# Side-chain swaps in a minibinder against an archaeal pterin pyrophosphokinase

The target was an archaeal 6-hydroxymethyl-7,8-dihydropterin pyrophosphokinase, possibly a single domain of it. Its binding site was formed mainly by helices and loops, where hydrophobic side chains lay beside acidic residues and exposed backbone.

Target sequence: MKGSSISYSEWEKIYKSILADFGFSEEEDVKSAKVLDRILSDKDTEKIITKIGSLIKGKDVIVFGAGDSVCRSITRFRGFVELSTKISADGATSALLEEGIVPDIVVTDLDGDIDDIMLANNMGSIVVLHAHGDNIEKINLLASKFDRVVGTTQTNPSMFRNLLNFGGFTDGDRAVFLARHFKPRRIYLAGFDFDGKIGKYSFTSERKVSLKLKKLEWCRRLLAGIDGLTFL

Starting minibinder, 75 residues: MARFRLDDLLLQPADVRESEVDATYPFRVSWRNPEGEVEIEGTILRVGDRYYLQVGDRTAALRPRMLPYFREALR

Co-folded model of the target and the binder:
Amino acid sequence: MKGSSISYSEWEKIYKSILADFGFSEEEDVKSAKVLDRILSDKDTEKIITKIGSLIKGKDVIVFGAGDSVCRSITRFRGFVELSTKISADGATSALLEEGIVPDIVVTDLDGDIDDIMLANNMGSIVVLHAHGDNIEKINLLASKFDRVVGTTQTNPSMFRNLLNFGGFTDGDRAVFLARHFKPRRIYLAGFDFDGKIGKYSFTSERKVSLKLKKLEWCRRLLAGIDGLTFL
Amino acid sequence: MARFRLDDLLLQPADVRESEVDATYPFRVSWRNPEGEVEIEGTILRVGDRYYLQVGDRTAALRPRMLPYFREALR
Repeated sequence: MKGSSISYSEWEKIYKSILADFGFSEEEDVKSAKVLDRILSDKDTEKIITKIGSLIKGKDVIVFGAGDSVCRSITRFRGFVELSTKISADGATSALLEEGIVPDIVVTDLDGDIDDIMLANNMGSIVVLHAHGDNIEKINLLASKFDRVVGTTQTNPSMFRNLLNFGGFTDGDRAVFLARHFKPRRIYLAGFDFDGKIGKYSFTSERKVSLKLKKLEWCRRLLAGIDGLTFL
Repeated sequence: MARFRLDDLLLQPADVRESEVDATYPFRVSWRNPEGEVEIEGTILRVGDRYYLQVGDRTAALRPRMLPYFREALR
């Protein structure tokens, strides 16, 4: 596996390209991040990050995306799933819970099934909560309800006391960048389907399908730049 | 073992009258999380097609998403 971390200066170039491609506002992303940073000010971010690191470093890590293949992979590789550190991206959380499996870490921007994300957190999962310009309202409503939560931003993390930036754009690729940051033994991917279809565990039902497919292509491109990923 | 509150696993506390209970099932269930093995035990109360968890003197509705963890107890 190549290098364990992406600097903000490296990420910023990719981030600006994403902003341009989607017409997103960096100012709105910063506004969302400020809200999240304030809400998380009474959390022990350092302690939670240390725990995340201990779950990942030197371990086999499976990152679960919301693609339709996720349930087949869980079933086919059940024993390996149970023994490995499990990071679920947003809607993949529901797939794991359906199989009686609690993810160790949930990476989310609150666009999945909120009840399942809250249930996973209540059962012990650590939540990595992402702030961006489109989820300020959800952050204000829900962020304070999580235990064991840390925050992320796509913007410059040095502007915030309690937020991190591991790189990545979608919940799926952000989860992979998170894992890579902490130097796992190996990263395995389940439910990352790049066939141009939206999986049933993708809970943004009122969003345009073309926007979701465009985000999926960005996920594919970002992950293609990472060595050492094994698709299940 | 990690400590947890019953309300953390369930949608909301519930009052269930004894006369409404169709069946009871003892349970002992566990799962792993980042802190280790969590184990809870108590009694499941069935009222029609709904289930409730009773742990100590507290009762709350069983969330449908939790059913896979209780399948052994409900057999």

All structures and outcomes were computed predictions, and none was measured experimentally.

## Tyrosine in place of Met66

This swap was predicted to be severely damaging relative to the starting design. Binder Met66 had rested against target Leu119, and the mutant could not be placed reliably. A rigid ring may have fitted poorly where a flexible chain had sat.

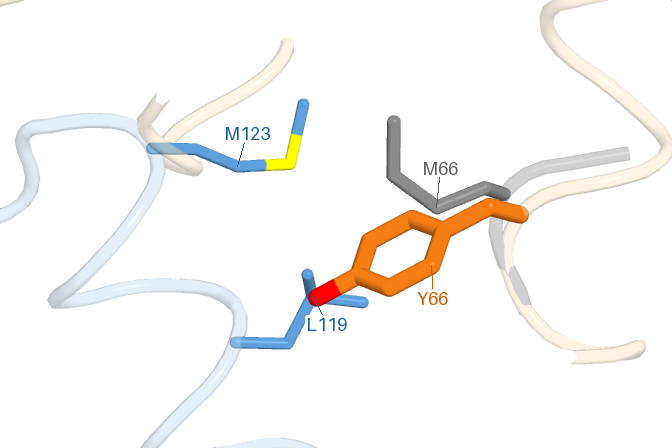
Tyrosine (orange) in place of Met66 (gray), with target Leu119 and Met123 (blue). In every panel, a dashed line is a polar contact in that particular model; the description keeps to bonds found in a majority of the models.

## Valine in place of Trp31, lysine in place of Tyr69

The double mutant greatly underperformed the start in silico. Both binder rings had covered target Val102 and Met123 and made hydrogen bonds to the target backbone. No dependable pose remained, plausibly because so much hydrophobic cover was removed.

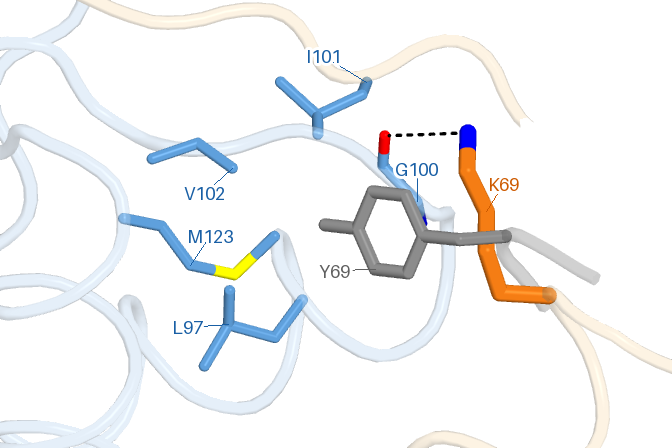
Lysine in place of Tyr69, with target Leu97, Val102 and Met123.

## Threonine in place of Asp8, alanine in place of Arg32

Together, these swaps were predicted to be damaging. The backbone of binder Asp8 had hydrogen-bonded to target Asn122, and binder Arg32 to the backbone of target Glu82. The mutant's placement was uncertain, and neither swap could be blamed alone.

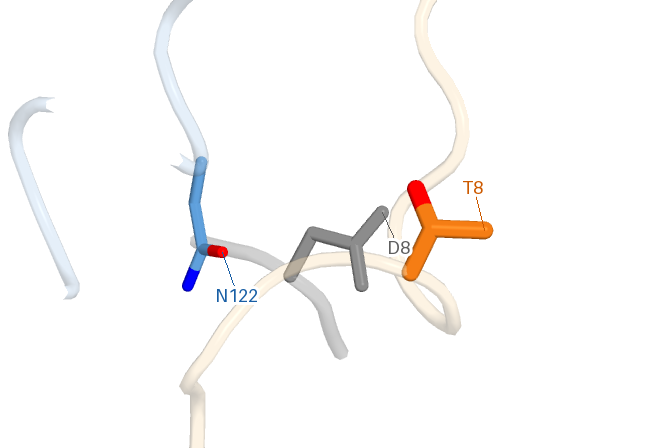
Threonine in place of Asp8, with target Asn122.

## Leucine in place of Trp31, tyrosine in place of Pro68

In silico, this pair underperformed the start by a wide margin and gave no trustworthy pose. Leucine lacked the indole that had met target Val102 and Met123, while tyrosine added bulk where the binder's helical proline had only grazed target Leu97, Glu98 and Gly100.

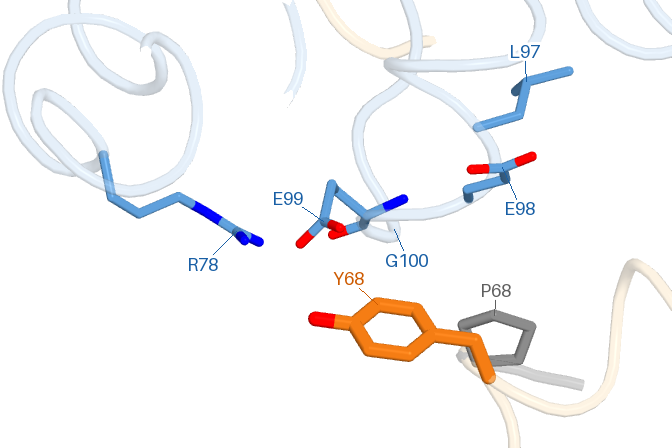
Tyrosine in place of Pro68, with target Arg78 and Leu97 through Gly100.

## Arginine in place of Asp8, phenylalanine in place of Tyr69

This mutant greatly outperformed the start in silico and became the running best. Binder Phe69 gave up tyrosine's hydrogen bond to the target Ile101 backbone but packed against target Leu97 and Ile101 as well as Gly100, Val102 and Met123. Binder Arg8 still touched target Asn122, although the hydrogen bonds from binder position 8 and Arg63 were lost. Broader nonpolar packing may have outweighed those losses, but the swaps were not tested separately.

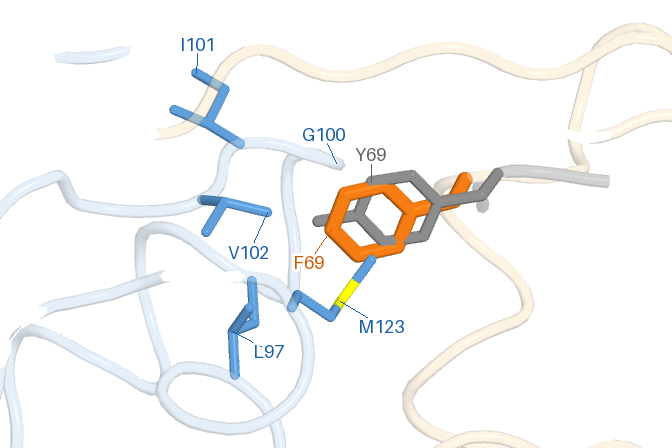
Phenylalanine in place of Tyr69, with target Leu97, Gly100, Ile101, Val102 and Met123.

## Valine in place of Arg5, alanine in place of Leu10

The two loop swaps were predicted to be advantageous together and were carried forward. Binder Arg5 had formed a salt bridge with target Asp147, whereas valine made no lasting contact. Ala10 brushed target Asn122, where leucine had found no steady partner, and binder Arg63 regained its hydrogen bond to the target Asp115 backbone. These contacts did not clearly explain the gain.

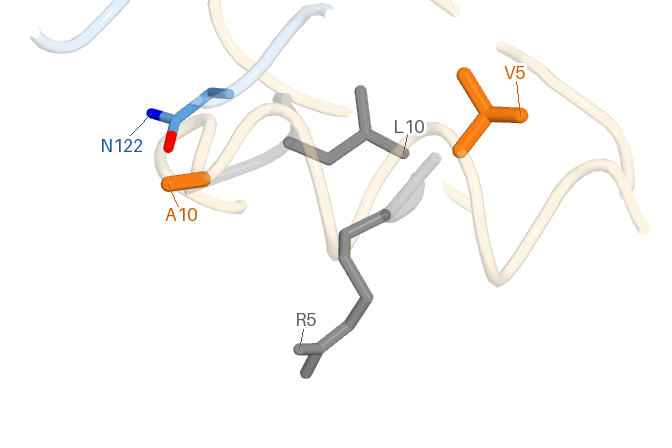
Valine in place of Arg5 and alanine in place of Leu10, with target Asn122.

## Asparagine in place of Leu9

Asparagine here underperformed the running best heavily in silico. Binder Leu9 had leaned on target Met123, a contact the polar amide did not keep. New packing by binder Phe4 against target Asn122 and Met123 apparently failed to compensate.

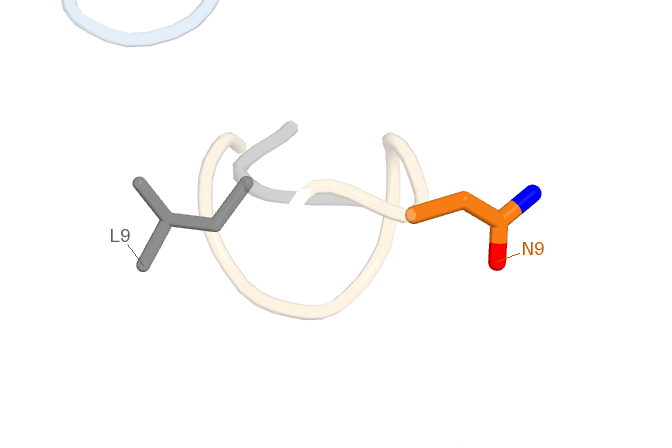
Asparagine in place of binder Leu9.

## Phenylalanine in place of Trp31

The mutant outperformed the running best in silico and replaced it. The smaller ring stayed against target Val102 and Met123 but lost the hydrogen bond to the Met123 backbone. Binder Pro34 gained contact with target Gly124 and Ser125, and binder Phe4 took over from Leu9 on target Met123. A compact ring may have let the adjoining loop settle closer.

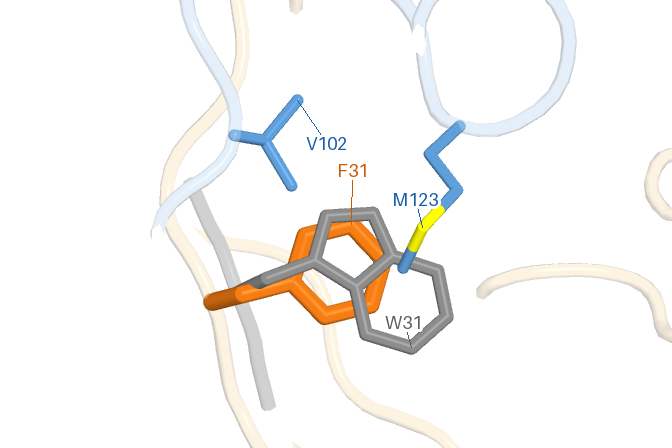
Phenylalanine in place of Trp31, with target Val102 and Met123.

## Histidine in place of Arg65

Histidine was predicted to be highly damaging, leaving the pose unresolved. From the binder helix, Arg65 had lain against target Leu97 and Leu119 while forming salt bridges with Glu98 and Asp116. A shorter, mostly neutral ring probably could not do both.

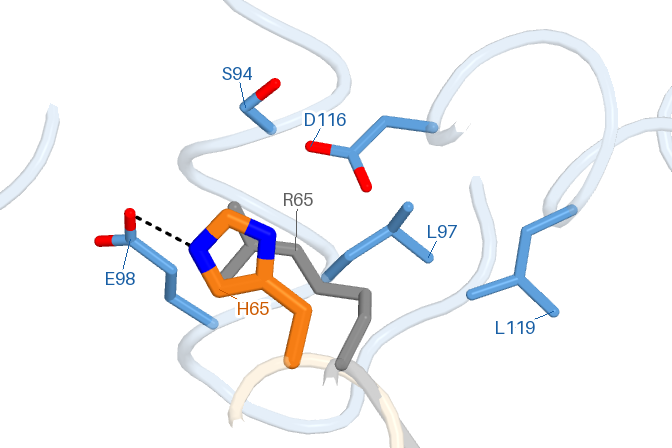
Histidine in place of Arg65, with target Leu97, Glu98, Asp116 and Leu119.

## Glutamate in place of Arg32, phenylalanine in place of Arg63

This combination underperformed sharply in silico and yielded no reliable complex. Binder Arg32 had skimmed target Glu82 and Val102, and Arg63 had bonded to the target Asp115 backbone. Removing positive charges and adding a negative one near these acidic residues may have been unfavorable.

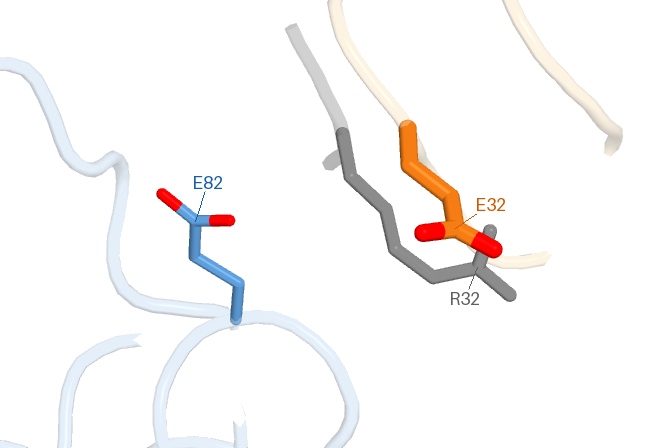
Glutamate in place of Arg32, with target Glu82.

## Isoleucine in place of Arg32

The swap was predicted to be very damaging, and the binder's position became uncertain. The faint contacts of Arg32 with target Glu82 and Val102 did not account for so large an effect.

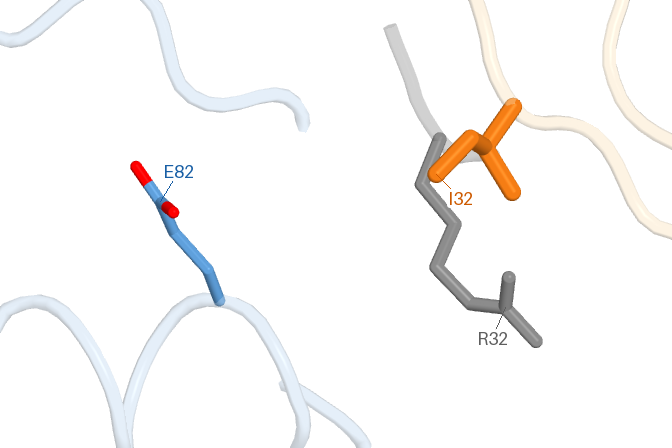
Isoleucine in place of Arg32, with target Glu82.

## Tyrosine in place of Arg8, phenylalanine in place of Asn33

With both rings added, the binder greatly underperformed in silico. Tyr8 removed a positive charge near target Arg148 but only grazed Asn122. Binder Asn33 had hydrogen-bonded to the target Met123 backbone and touched Gly124, whereas phenylalanine merely rested on Met123. Despite some new contacts elsewhere, binder Phe31 lost target Val102 and binder Pro34 lost target Leu55, suggesting a displaced loop.

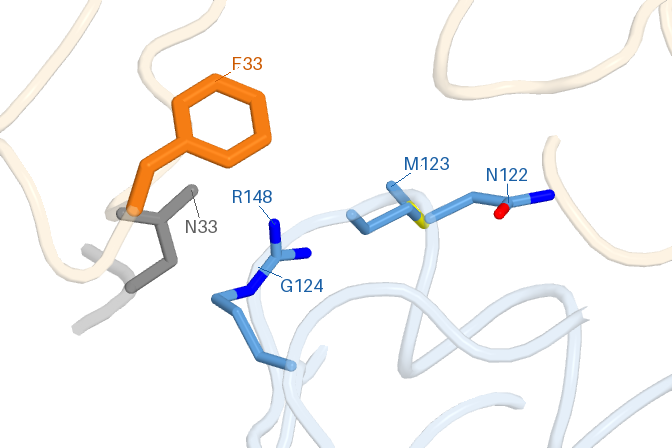
Phenylalanine in place of Asn33, with target Asn122, Met123, Gly124 and Arg148.

## Leucine in place of Arg65

A strongly damaging effect was predicted for leucine. It preserved packing against target Leu97, Asp116 and Leu119 but lost the salt bridges to Glu98 and Asp116. Hydrophobic contact alone therefore seemed insufficient here.

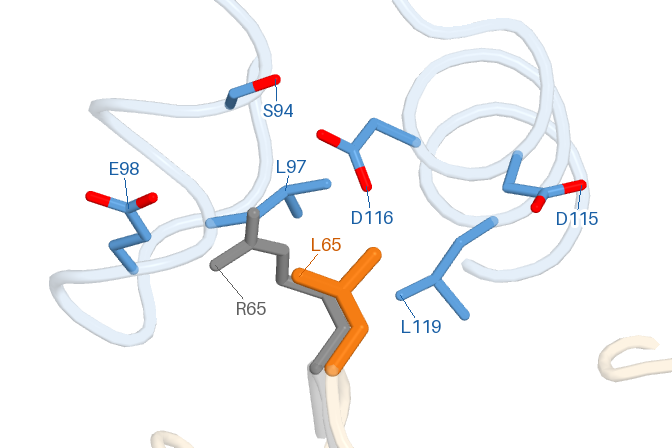
Leucine in place of Arg65, with target Leu97, Glu98, Asp116 and Leu119.

## Isoleucine in place of Ala10, lysine in place of Arg32

This mutant underperformed severely in silico. Binder Ile10 lost alanine's light touch on target Asn122, while Lys32 stayed at the fringe of target Glu82, Leu83 and Val102. Binder Phe4 shifted from target Met123 to Arg148, and binder Val5 met Met123 instead. The rearranged loop may have contributed, though neither swap was isolated.

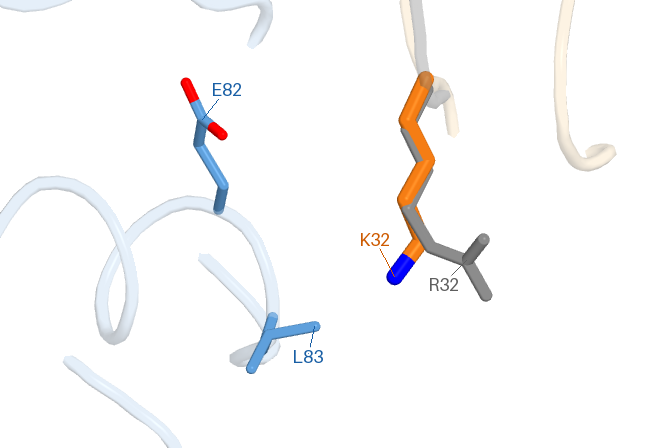
Lysine in place of Arg32, with target Glu82 and Leu83.

## Glutamate in place of Arg65

Charge reversal was predicted to be severely damaging, and no credible pose emerged. Glutamate would probably repel target Glu98 and Asp116, the arginine's former salt-bridge partners.

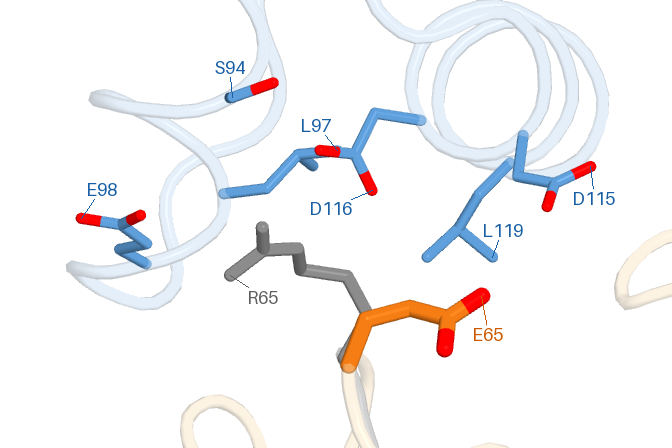
Glutamate in place of Arg65, with target Glu98, Asp115 and Asp116.

## Methionine in place of Phe69

In silico, methionine underperformed by a large margin, without a well-defined pose. Although hydrophobic, its flexible chain presumably could not reproduce the flat face that binder Phe69 had presented to target Leu97, Gly100, Ile101, Val102 and Met123.

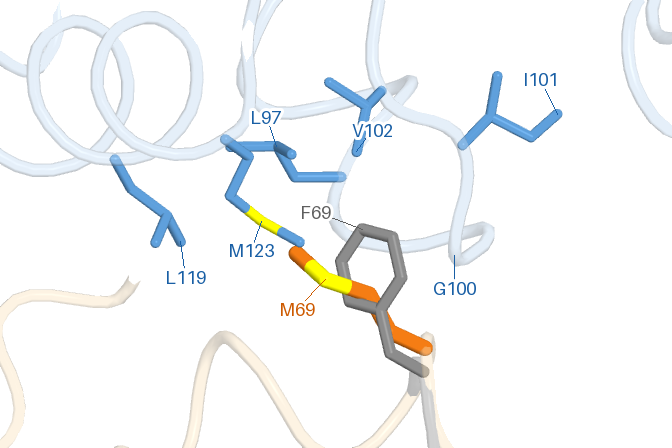
Methionine in place of Phe69, with target Leu97, Val102, Leu119 and Met123.

## Leucine in place of Arg8, tyrosine in place of Arg63

These swaps were jointly predicted to be highly damaging, and the complex could not be modelled reliably. Leucine removed a like charge near target Arg148, while tyrosine removed the arginine that had bonded to the target Asp115 backbone. Any relief of repulsion was apparently outweighed.

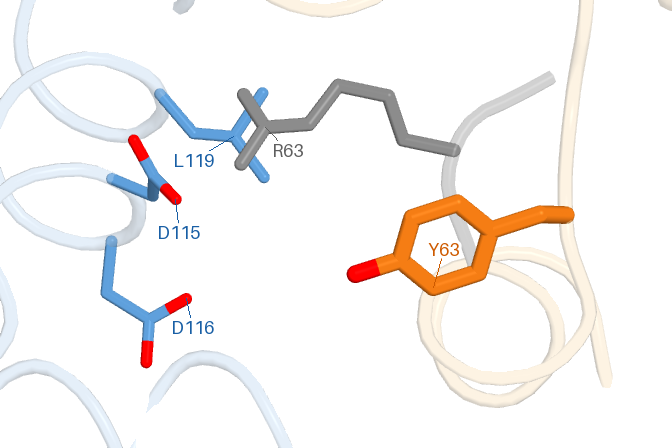
Tyrosine in place of Arg63, with target Asp115, Asp116 and Leu119.

## Histidine in place of Arg63, lysine in place of Arg65

The pair greatly underperformed the running best in silico. Binder His63 lost the bond to target Asp115. Lys65 formed salt bridges with target Asp113 and Asp116 but no longer engaged Leu97, Glu98 or Leu119. Positive charge alone may not have replaced arginine's reach, though the swap at position 63 could also have been responsible.

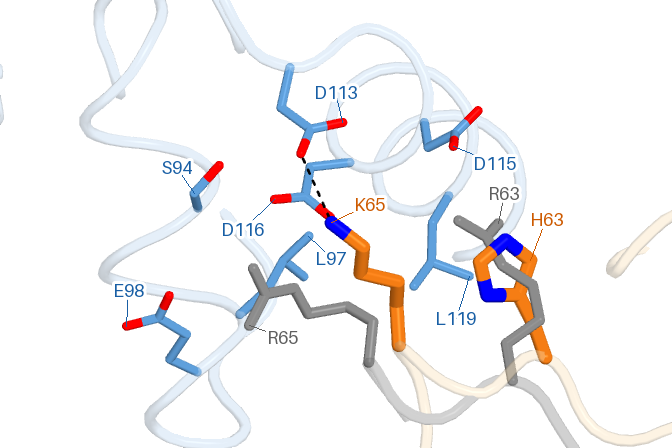
Histidine in place of Arg63 and lysine in place of Arg65, with target Glu98, Asp113, Asp115 and Asp116.

## The overall best design and the target's preferences

The best design carried valine in place of Arg5, arginine in place of Asp8, alanine in place of Leu10, and phenylalanine in place of both Trp31 and Tyr69. It greatly outperformed the start in silico, with a confidently predicted interface.

Final sequence: MARFVLDRLALQPADVRESEVDATYPFRVSFRNPEGEVEIEGTILRVGDRYYLQVGDRTAALRPRMLPFFREALR

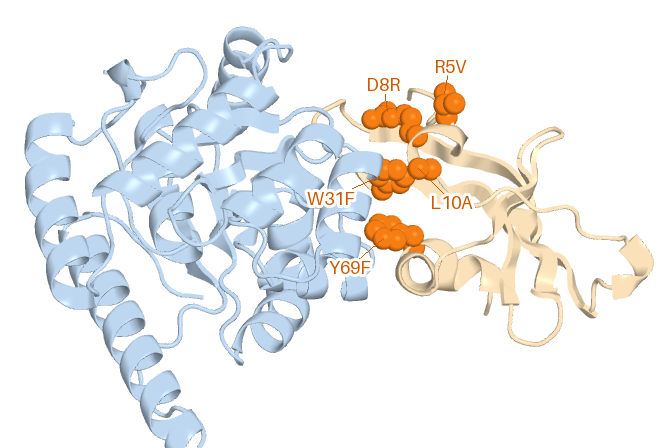
The final complex, with the target pale blue, the binder pale orange and side chains that differ from the start as orange spheres.

The predictions favored phenylalanine at binder positions 31 and 69, covering the hydrophobic patch around target Val102 and Met123. At binder position 65 they favored arginine, which combined packing against target Leu97 and Leu119 with salt bridges to Glu98 and Asp116. Supporting contacts came from binder Met66 on target Leu119, binder Arg63 on the target Asp115 backbone, and the binder's Asn33–Pro34 loop along target Met123 through Ile126. Positions 33 and 63, however, were changed only in pairs, and Pro34 was never varied.

The predictions disfavored shortening Arg65 or removing its positive charge, as well as methionine at 69, tyrosine at 66, asparagine at 9 and isoleucine at 32. Not every polar contact needed preserving, since each retained mutant gave up a hydrogen bond or salt bridge. Overall, the modelled interface favored compact aromatic rings on the nonpolar patch and arginine along its acidic edge.